How can a binder grip a surface where greasy side chains lie among charges? This site, on a CoA-binding domain-containing protein from Bacteroidota, mixes prolines, tyrosines and leucines with acidic and basic groups, which are costly to bury without a partner. All structures and binding effects here are model predictions, not experimental findings.

Target: MKDTTLVMGASENVQRYSNMAIRKLLSHNHKVKAFGIRGGEVEGVTIEKLPVHCDIIDTVTLYLNPTNQKPYYDYILGLKPRRVIFNPGTENSELQNLLKENNISFEEACTLVLLSTNQY

Starting nanobody: EVQLVESGGGLVQPGGSLRLSCAASGFLSILLSFIHWVRRAPGKGEELVARIFALRGDTYYADSVKGRFTISADISKNTAYLQMNSLRVEDTAVYYCARGRLRYRSGTDTYKYDHWGQGTLVTVSS

In silico complex, binder last:
Amino acid sequence: MKDTTLVMGASENVQRYSNMAIRKLLSHNHKVKAFGIRGGEVEGVTIEKLPVHCDIIDTVTLYLNPTNQKPYYDYILGLKPRRVIFNPGTENSELQNLLKENNISFEEACTLVLLSTNQY
Amino acid sequence: EVQLVESGGGLVQPGGSLRLSCAASGFLSILLSFIHWVRRAPGKGEELVARIFALRGDTYYADSVKGRFTISADISKNTAYLQMNSLRVEDTAVYYCARGRLRYRSGTDTYKYDHWGQGTLVTVSS
Repeated sequence: MKDTTLVMGASENVQRYSNMAIRKLLSHNHKVKAFGIRGGEVEGVTIEKLPVHCDIIDTVTLYLNPTNQKPYYDYILGLKPRRVIFNPGTENSELQNLLKENNISFEEACTLVLLSTNQY
Repeated sequence: EVQLVESGGGLVQPGGSLRLSCAASGFLSILLSFIHWVRRAPGKGEELVARIFALRGDTYYADSVKGRFTISADISKNTAYLQMNSLRVEDTAVYYCARGRLRYRSGTDTYKYDHWGQGTLVTVSS
């Protein structure tokens, strides 16, 4: 079964973990959508400057700190993903409580490590 | 602090029109939030009138107002609107703008209203 991952906090900067995550997700044959306020493109994936309509999102992987997550709570909840991944530095108990109230699973994990260990 | 400010209420005759405004400030973005119009008539509980999630263009209308009311948003002004046409006496109520946080349960969306405006009175009478 294929699935779509939304990378929130995406960057064209190849030294950022969100950039590495997009490239590794693609190399593992996942569909990728990306949001980042500076926009750009990574290996054919457009980085949208505004959170846009997404059909079905299986996984949201966060590369936004808790403060920068706040504007997107309702957007994330409305996507009704199967899970949300909180990468290191993005852990947010306020959003996690909202996810629990909406029966959305989440985990605190490094997306790159999950992919490298076939645990994604 | 998040603030929601309604305006546009008043006295109108049956068949008339009014446009309510809900201006948001603070960290609340009309584009990225579920914005509701809720009304309370004398002696009655709260009735959801309309809801918008502007980012997706999703709207909801109560059956009692379908075809007569239109909810919309102007993102540049961070403001939601409720256009009320063909008003009836039973539309008389205090109208509140509210941000509702989604509370999804097994195929049914519900909302917990966590930010409210002060309300604006709409009176429909001859």

Numbering is sequential along each chain, not by an antibody scheme. The starting nanobody is the current lead until a variant outranks it.

## Variant 1

Problem: Does R56A bind more tightly or more loosely than the current lead?

Solution: Neither; predicted binding is about the same, so the lead stays. Alanine at this CDR2 position touches target His53 as arginine does, suggesting the charge adds little.

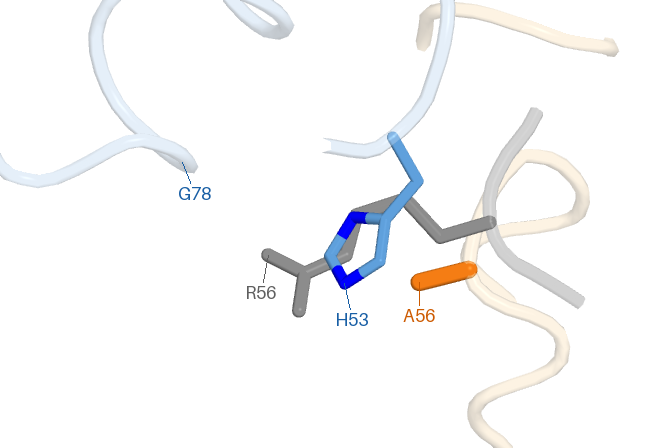
R56A near target His53 and Gly78, with the old side chain gray, the new one orange and target residues blue. Only one of the repeated predictions is pictured each time, with dashes for its possible hydrogen bonds; the text follows the consensus of the predictions, so the two can differ.

## Variant 2

Problem: Up, down or flat: binding after R56S/L102G?

Solution: Far down, by prediction. In the lead's CDR3, Leu102 rests against target Leu77 and makes a backbone hydrogen bond to target Asn102. Glycine removes the side chain and may loosen the loop, but the variant has no reliable pose, and neither mutation is isolated.

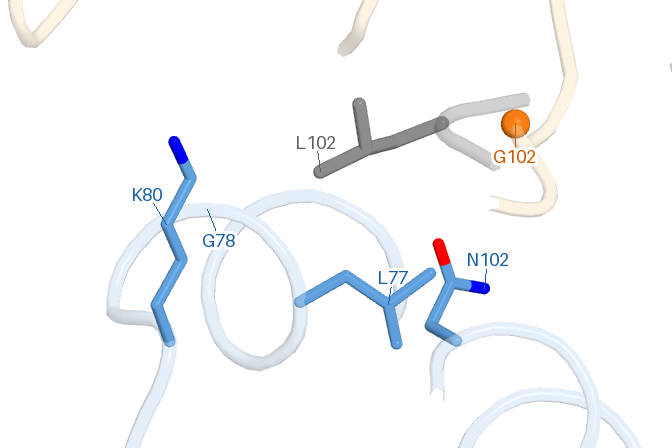
L102G near target Leu77 and Asn102.

## Variant 3

Problem: Does R56L damage the interface?

Solution: No, predicted binding benefits, and this becomes the current lead. Where arginine leans on target His53, leucine makes a backbone hydrogen bond to it and contacts target Tyr75, Gly78 and Leu79, plausibly burying more nonpolar surface. Binder Phe34 shifts from target Asp74 to Gly78.

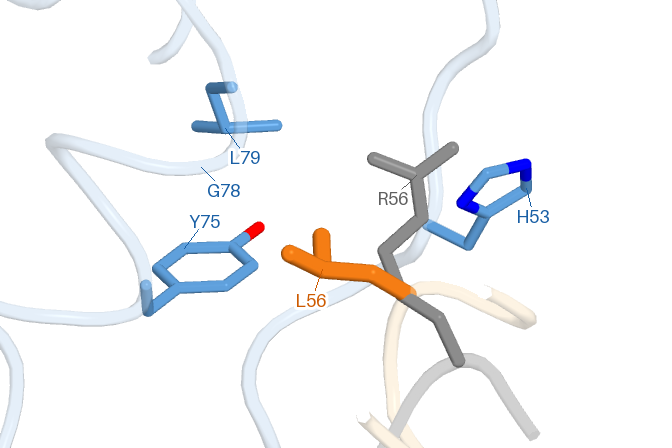
R56L with target His53, Tyr75, Gly78 and Leu79.

## Variant 4

Problem: Is the binder improved by L31R?

Solution: It appears not; modelled binding worsens greatly, with no dependable placement. Leu31 in CDR1 has no steady target contact, so contacts do not explain the loss.

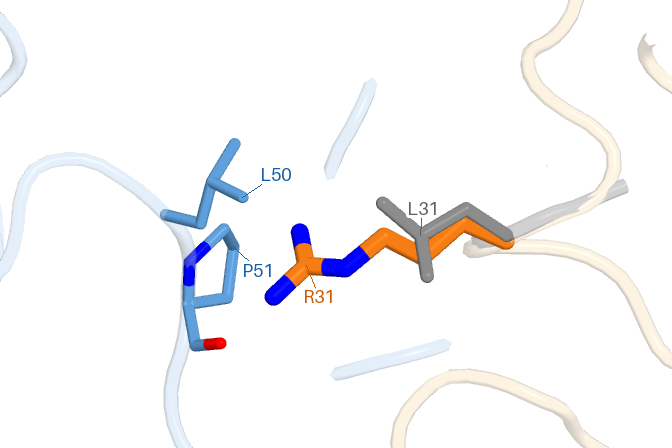
L31R laid onto the lead's pose, near target Leu50 and Pro51.

## Variant 5

Problem: Is binding lost with F34K/R101Y?

Solution: Yes, predicted binding declines steeply, and the pose is uncertain. The lead's Arg101, in CDR3, forms a salt bridge with target Asp74 and touches target Leu98. Tyrosine cannot supply that charge, while lysine replaces the CDR1 ring lying against target Gly78. Either could be responsible.

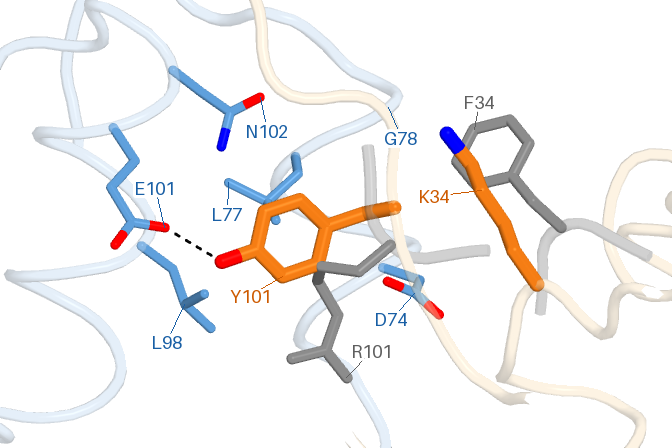
F34K/R101Y near target Asp74, Gly78 and Leu98.

## Variant 6

Problem: If we swap in F53A/R101S, does the binder hold on differently?

Solution: Yes, it is expected to lose much of its hold. The lead's Phe53, in CDR2, covers target Asp74 and Tyr75. No clear pose emerges, but the two small replacements presumably forfeit both this packing and the Arg101 salt bridge.

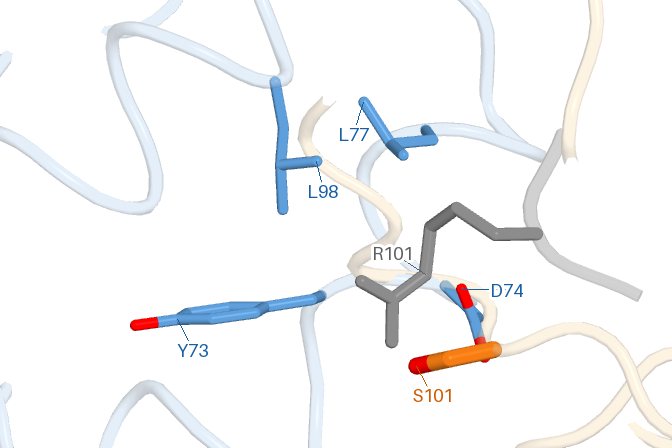
R101S laid onto the lead's pose, near target Asp74 and Leu98.

## Variant 7

Problem: Does F34R/L102G bind more tightly or more loosely?

Solution: Far more loosely, the model predicts, without settling on a pose. Two hydrophobic side chains that meet the target helix at Gly78 and Leu77 are replaced together, so their separate costs are unknown.

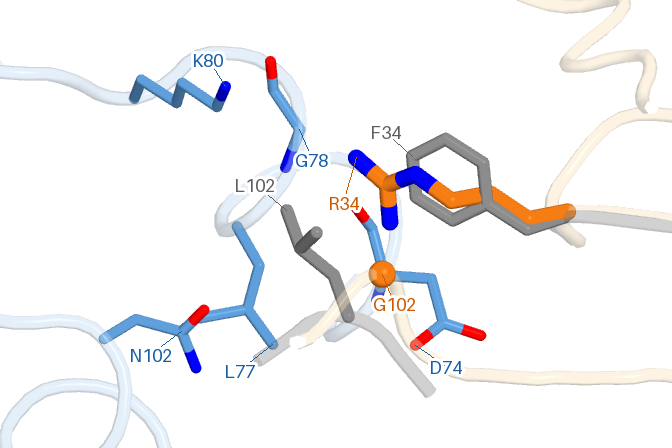
F34R/L102G laid onto the lead's pose, near target Leu77 and Gly78.

## Variant 8

Problem: Does binding go up, go down or stay flat after L55W?

Solution: Computed binding goes sharply down. Leu55 in CDR2 fits against target Pro51 and Tyr75. Tryptophan is also hydrophobic but may be too bulky, though there is no trustworthy pose to confirm a clash.

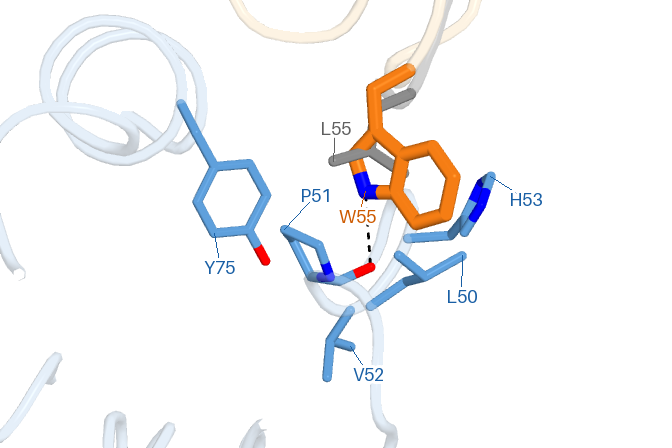
L55W near target Pro51 and Tyr75.

## Variant 9

Problem: Does L32I/F53Y harm the interface?

Solution: Yes, predicted binding suffers badly, leaving the pose unresolved. Leu32 in CDR1 contacts target Pro71 and Tyr72 in the lead. Isoleucine branches closer to the backbone, while tyrosine adds a hydroxyl to the ring beside target Asp74. Either might spoil the fit.

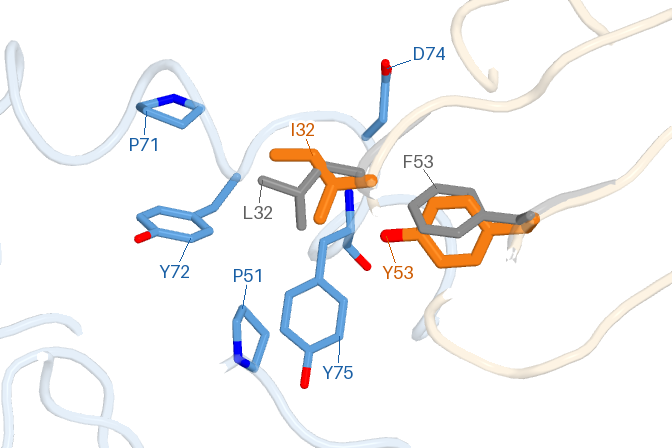
L32I/F53Y laid onto the lead's pose, near target Pro71, Tyr72 and Asp74.

## Variant 10

Problem: Does L32F/F53Y improve the binder?

Solution: Apparently not; modelled binding is much worse, again without a reliable pose. The shared F53Y is a suspect, perhaps because its hydroxyl is costly to bury, but both variants also replace binder Leu32.

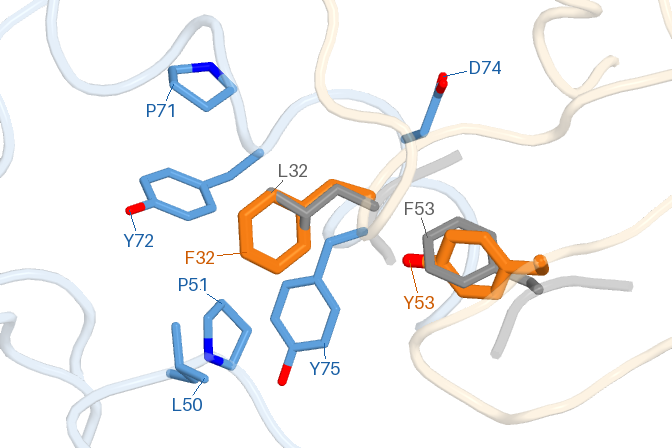
L32F/F53Y near target Tyr72, Asp74 and Tyr75.

## Variant 11

Problem: Is binding lost with L102Y?

Solution: Yes, it is predicted to fall heavily, with no convincing placement. Tyrosine retains the backbone that bonds to target Asn102, so the likelier trouble is fitting a large ring where leucine meets target Leu77.

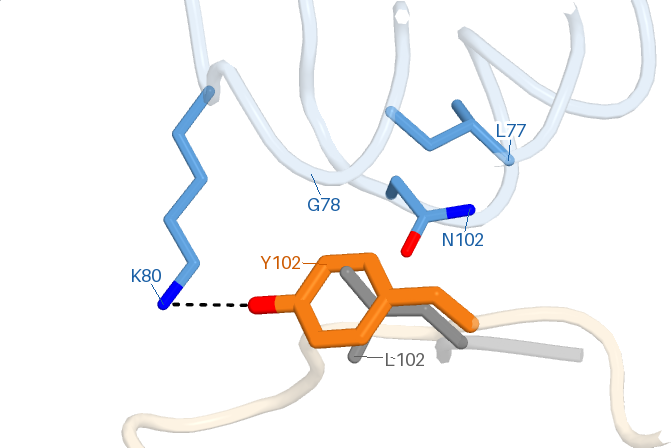
L102Y near target Leu77 and Asn102.

## Variant 12

Problem: With F34H/L55M swapped in, does the binder's grip change?

Solution: Yes, its computed grip weakens greatly, and the pose is undetermined. Histidine is more polar than the phenylalanine against target Gly78, and methionine is more flexible than the leucine against target Pro51 and Tyr75. Both could contribute.

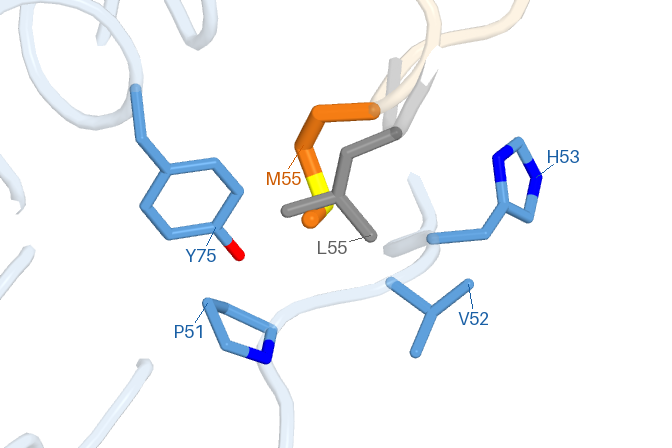
L55M near target Pro51 and Tyr75.

## Variant 13

Problem: Does L55I/L56A bind more tightly or more loosely?

Solution: More tightly in the prediction, making it the current lead. Binder Ile55 keeps target Pro51 and Tyr75 and adds Val52 and His53, while binder Ala56 gives up leucine's wider contacts and hydrogen bond, touching only His53. Binder Leu32 trades target Pro71 for Pro51 and Tyr75, binder Phe34 returns from Gly78 to Asp74, and binder Phe53 leaves Tyr75. A small neighbour may let isoleucine settle against the target loop, but the credit belongs to the pair.

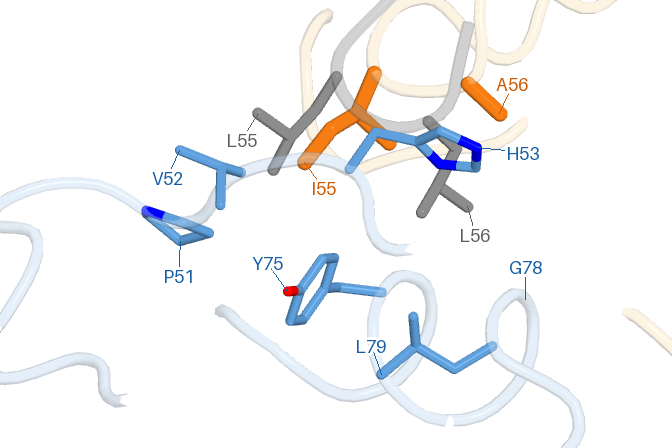
L55I/L56A with target Pro51, Val52, His53 and Tyr75.

## Variant 14

Problem: Up, down or flat: binding after S106G/K112R?

Solution: Up, by prediction, and this becomes the current lead. Neither original CDR3 residue touches the target steadily. Now Gly106 grazes target Asn103, and Arg112 just reaches target Glu101. Backbone freedom or charge attraction may help, but such faint contacts explain little.

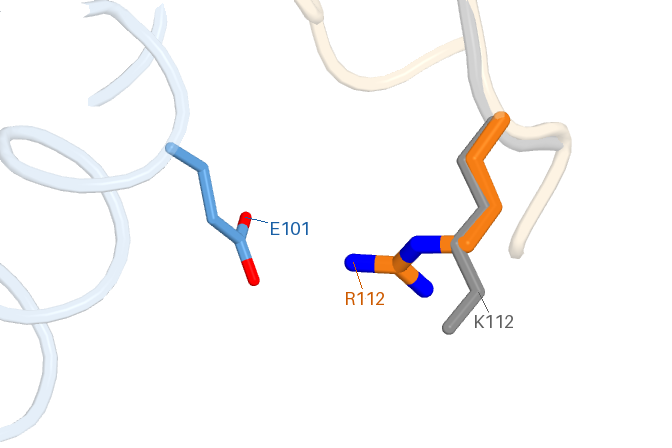
K112R near target Glu101.

## Variant 15

Problem: Does A56T damage the interface?

Solution: Yes, predicted binding suffers, so alanine stays. Both residues touch target His53, leaving the cause unclear. Larger residues are accommodated here in earlier leads, so threonine's branching or hydroxyl beside binder Ile55 may matter more than its size.

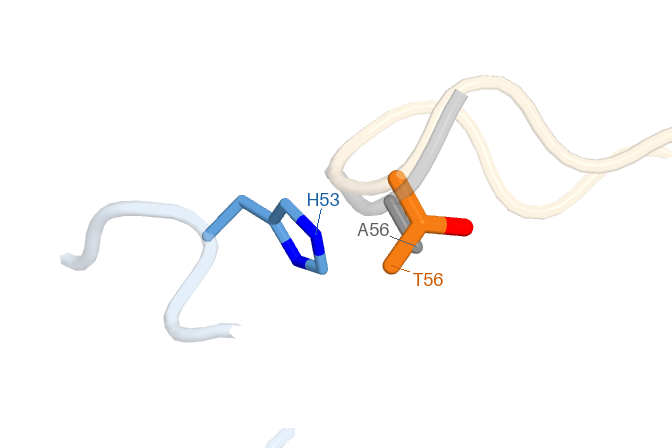
A56T beside target His53.

## What this target wants

The best design is variant 14, which carries L55I/R56A/S106G/K112R and ranks far above the start, with a confidently predicted interface.

Final nanobody: EVQLVESGGGLVQPGGSLRLSCAASGFLSILLSFIHWVRRAPGKGEELVARIFAIAGDTYYADSVKGRFTISADISKNTAYLQMNSLRVEDTAVYYCARGRLRYRGGTDTYRYDHWGQGTLVTVSS

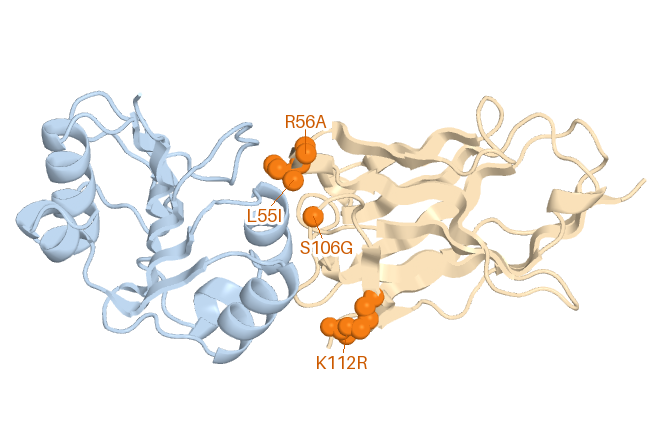
The final complex, with the target pale blue, the binder pale orange and side chains that differ from the start as orange spheres.

The predictions favor closely fitted hydrophobic side chains: binder Leu32 and Ile55 around target Pro51 and Tyr75, binder Phe34 and Phe53 against the target helix at Asp74, and binder Leu102 on target Leu77. At binder position 56, they favor leucine beside Leu55 and, better still, alanine paired with Ile55.

The target's charges have partners in the final model: its Asp74 pairs with binder Arg99 and Arg101, and its Lys80 with binder Asp109. Binder Leu102 and Tyr104 make backbone hydrogen bonds to target Asn102, and binder Gly106 and Arg112 are favored together.

In the binder, the predictions argue against arginine at 31, tryptophan at 55, threonine at 56 and tyrosine at 102. Paired mutations also caution, less specifically, against polar replacements for Phe34, glycine at 102, and changing Leu32, Phe53 or Arg101.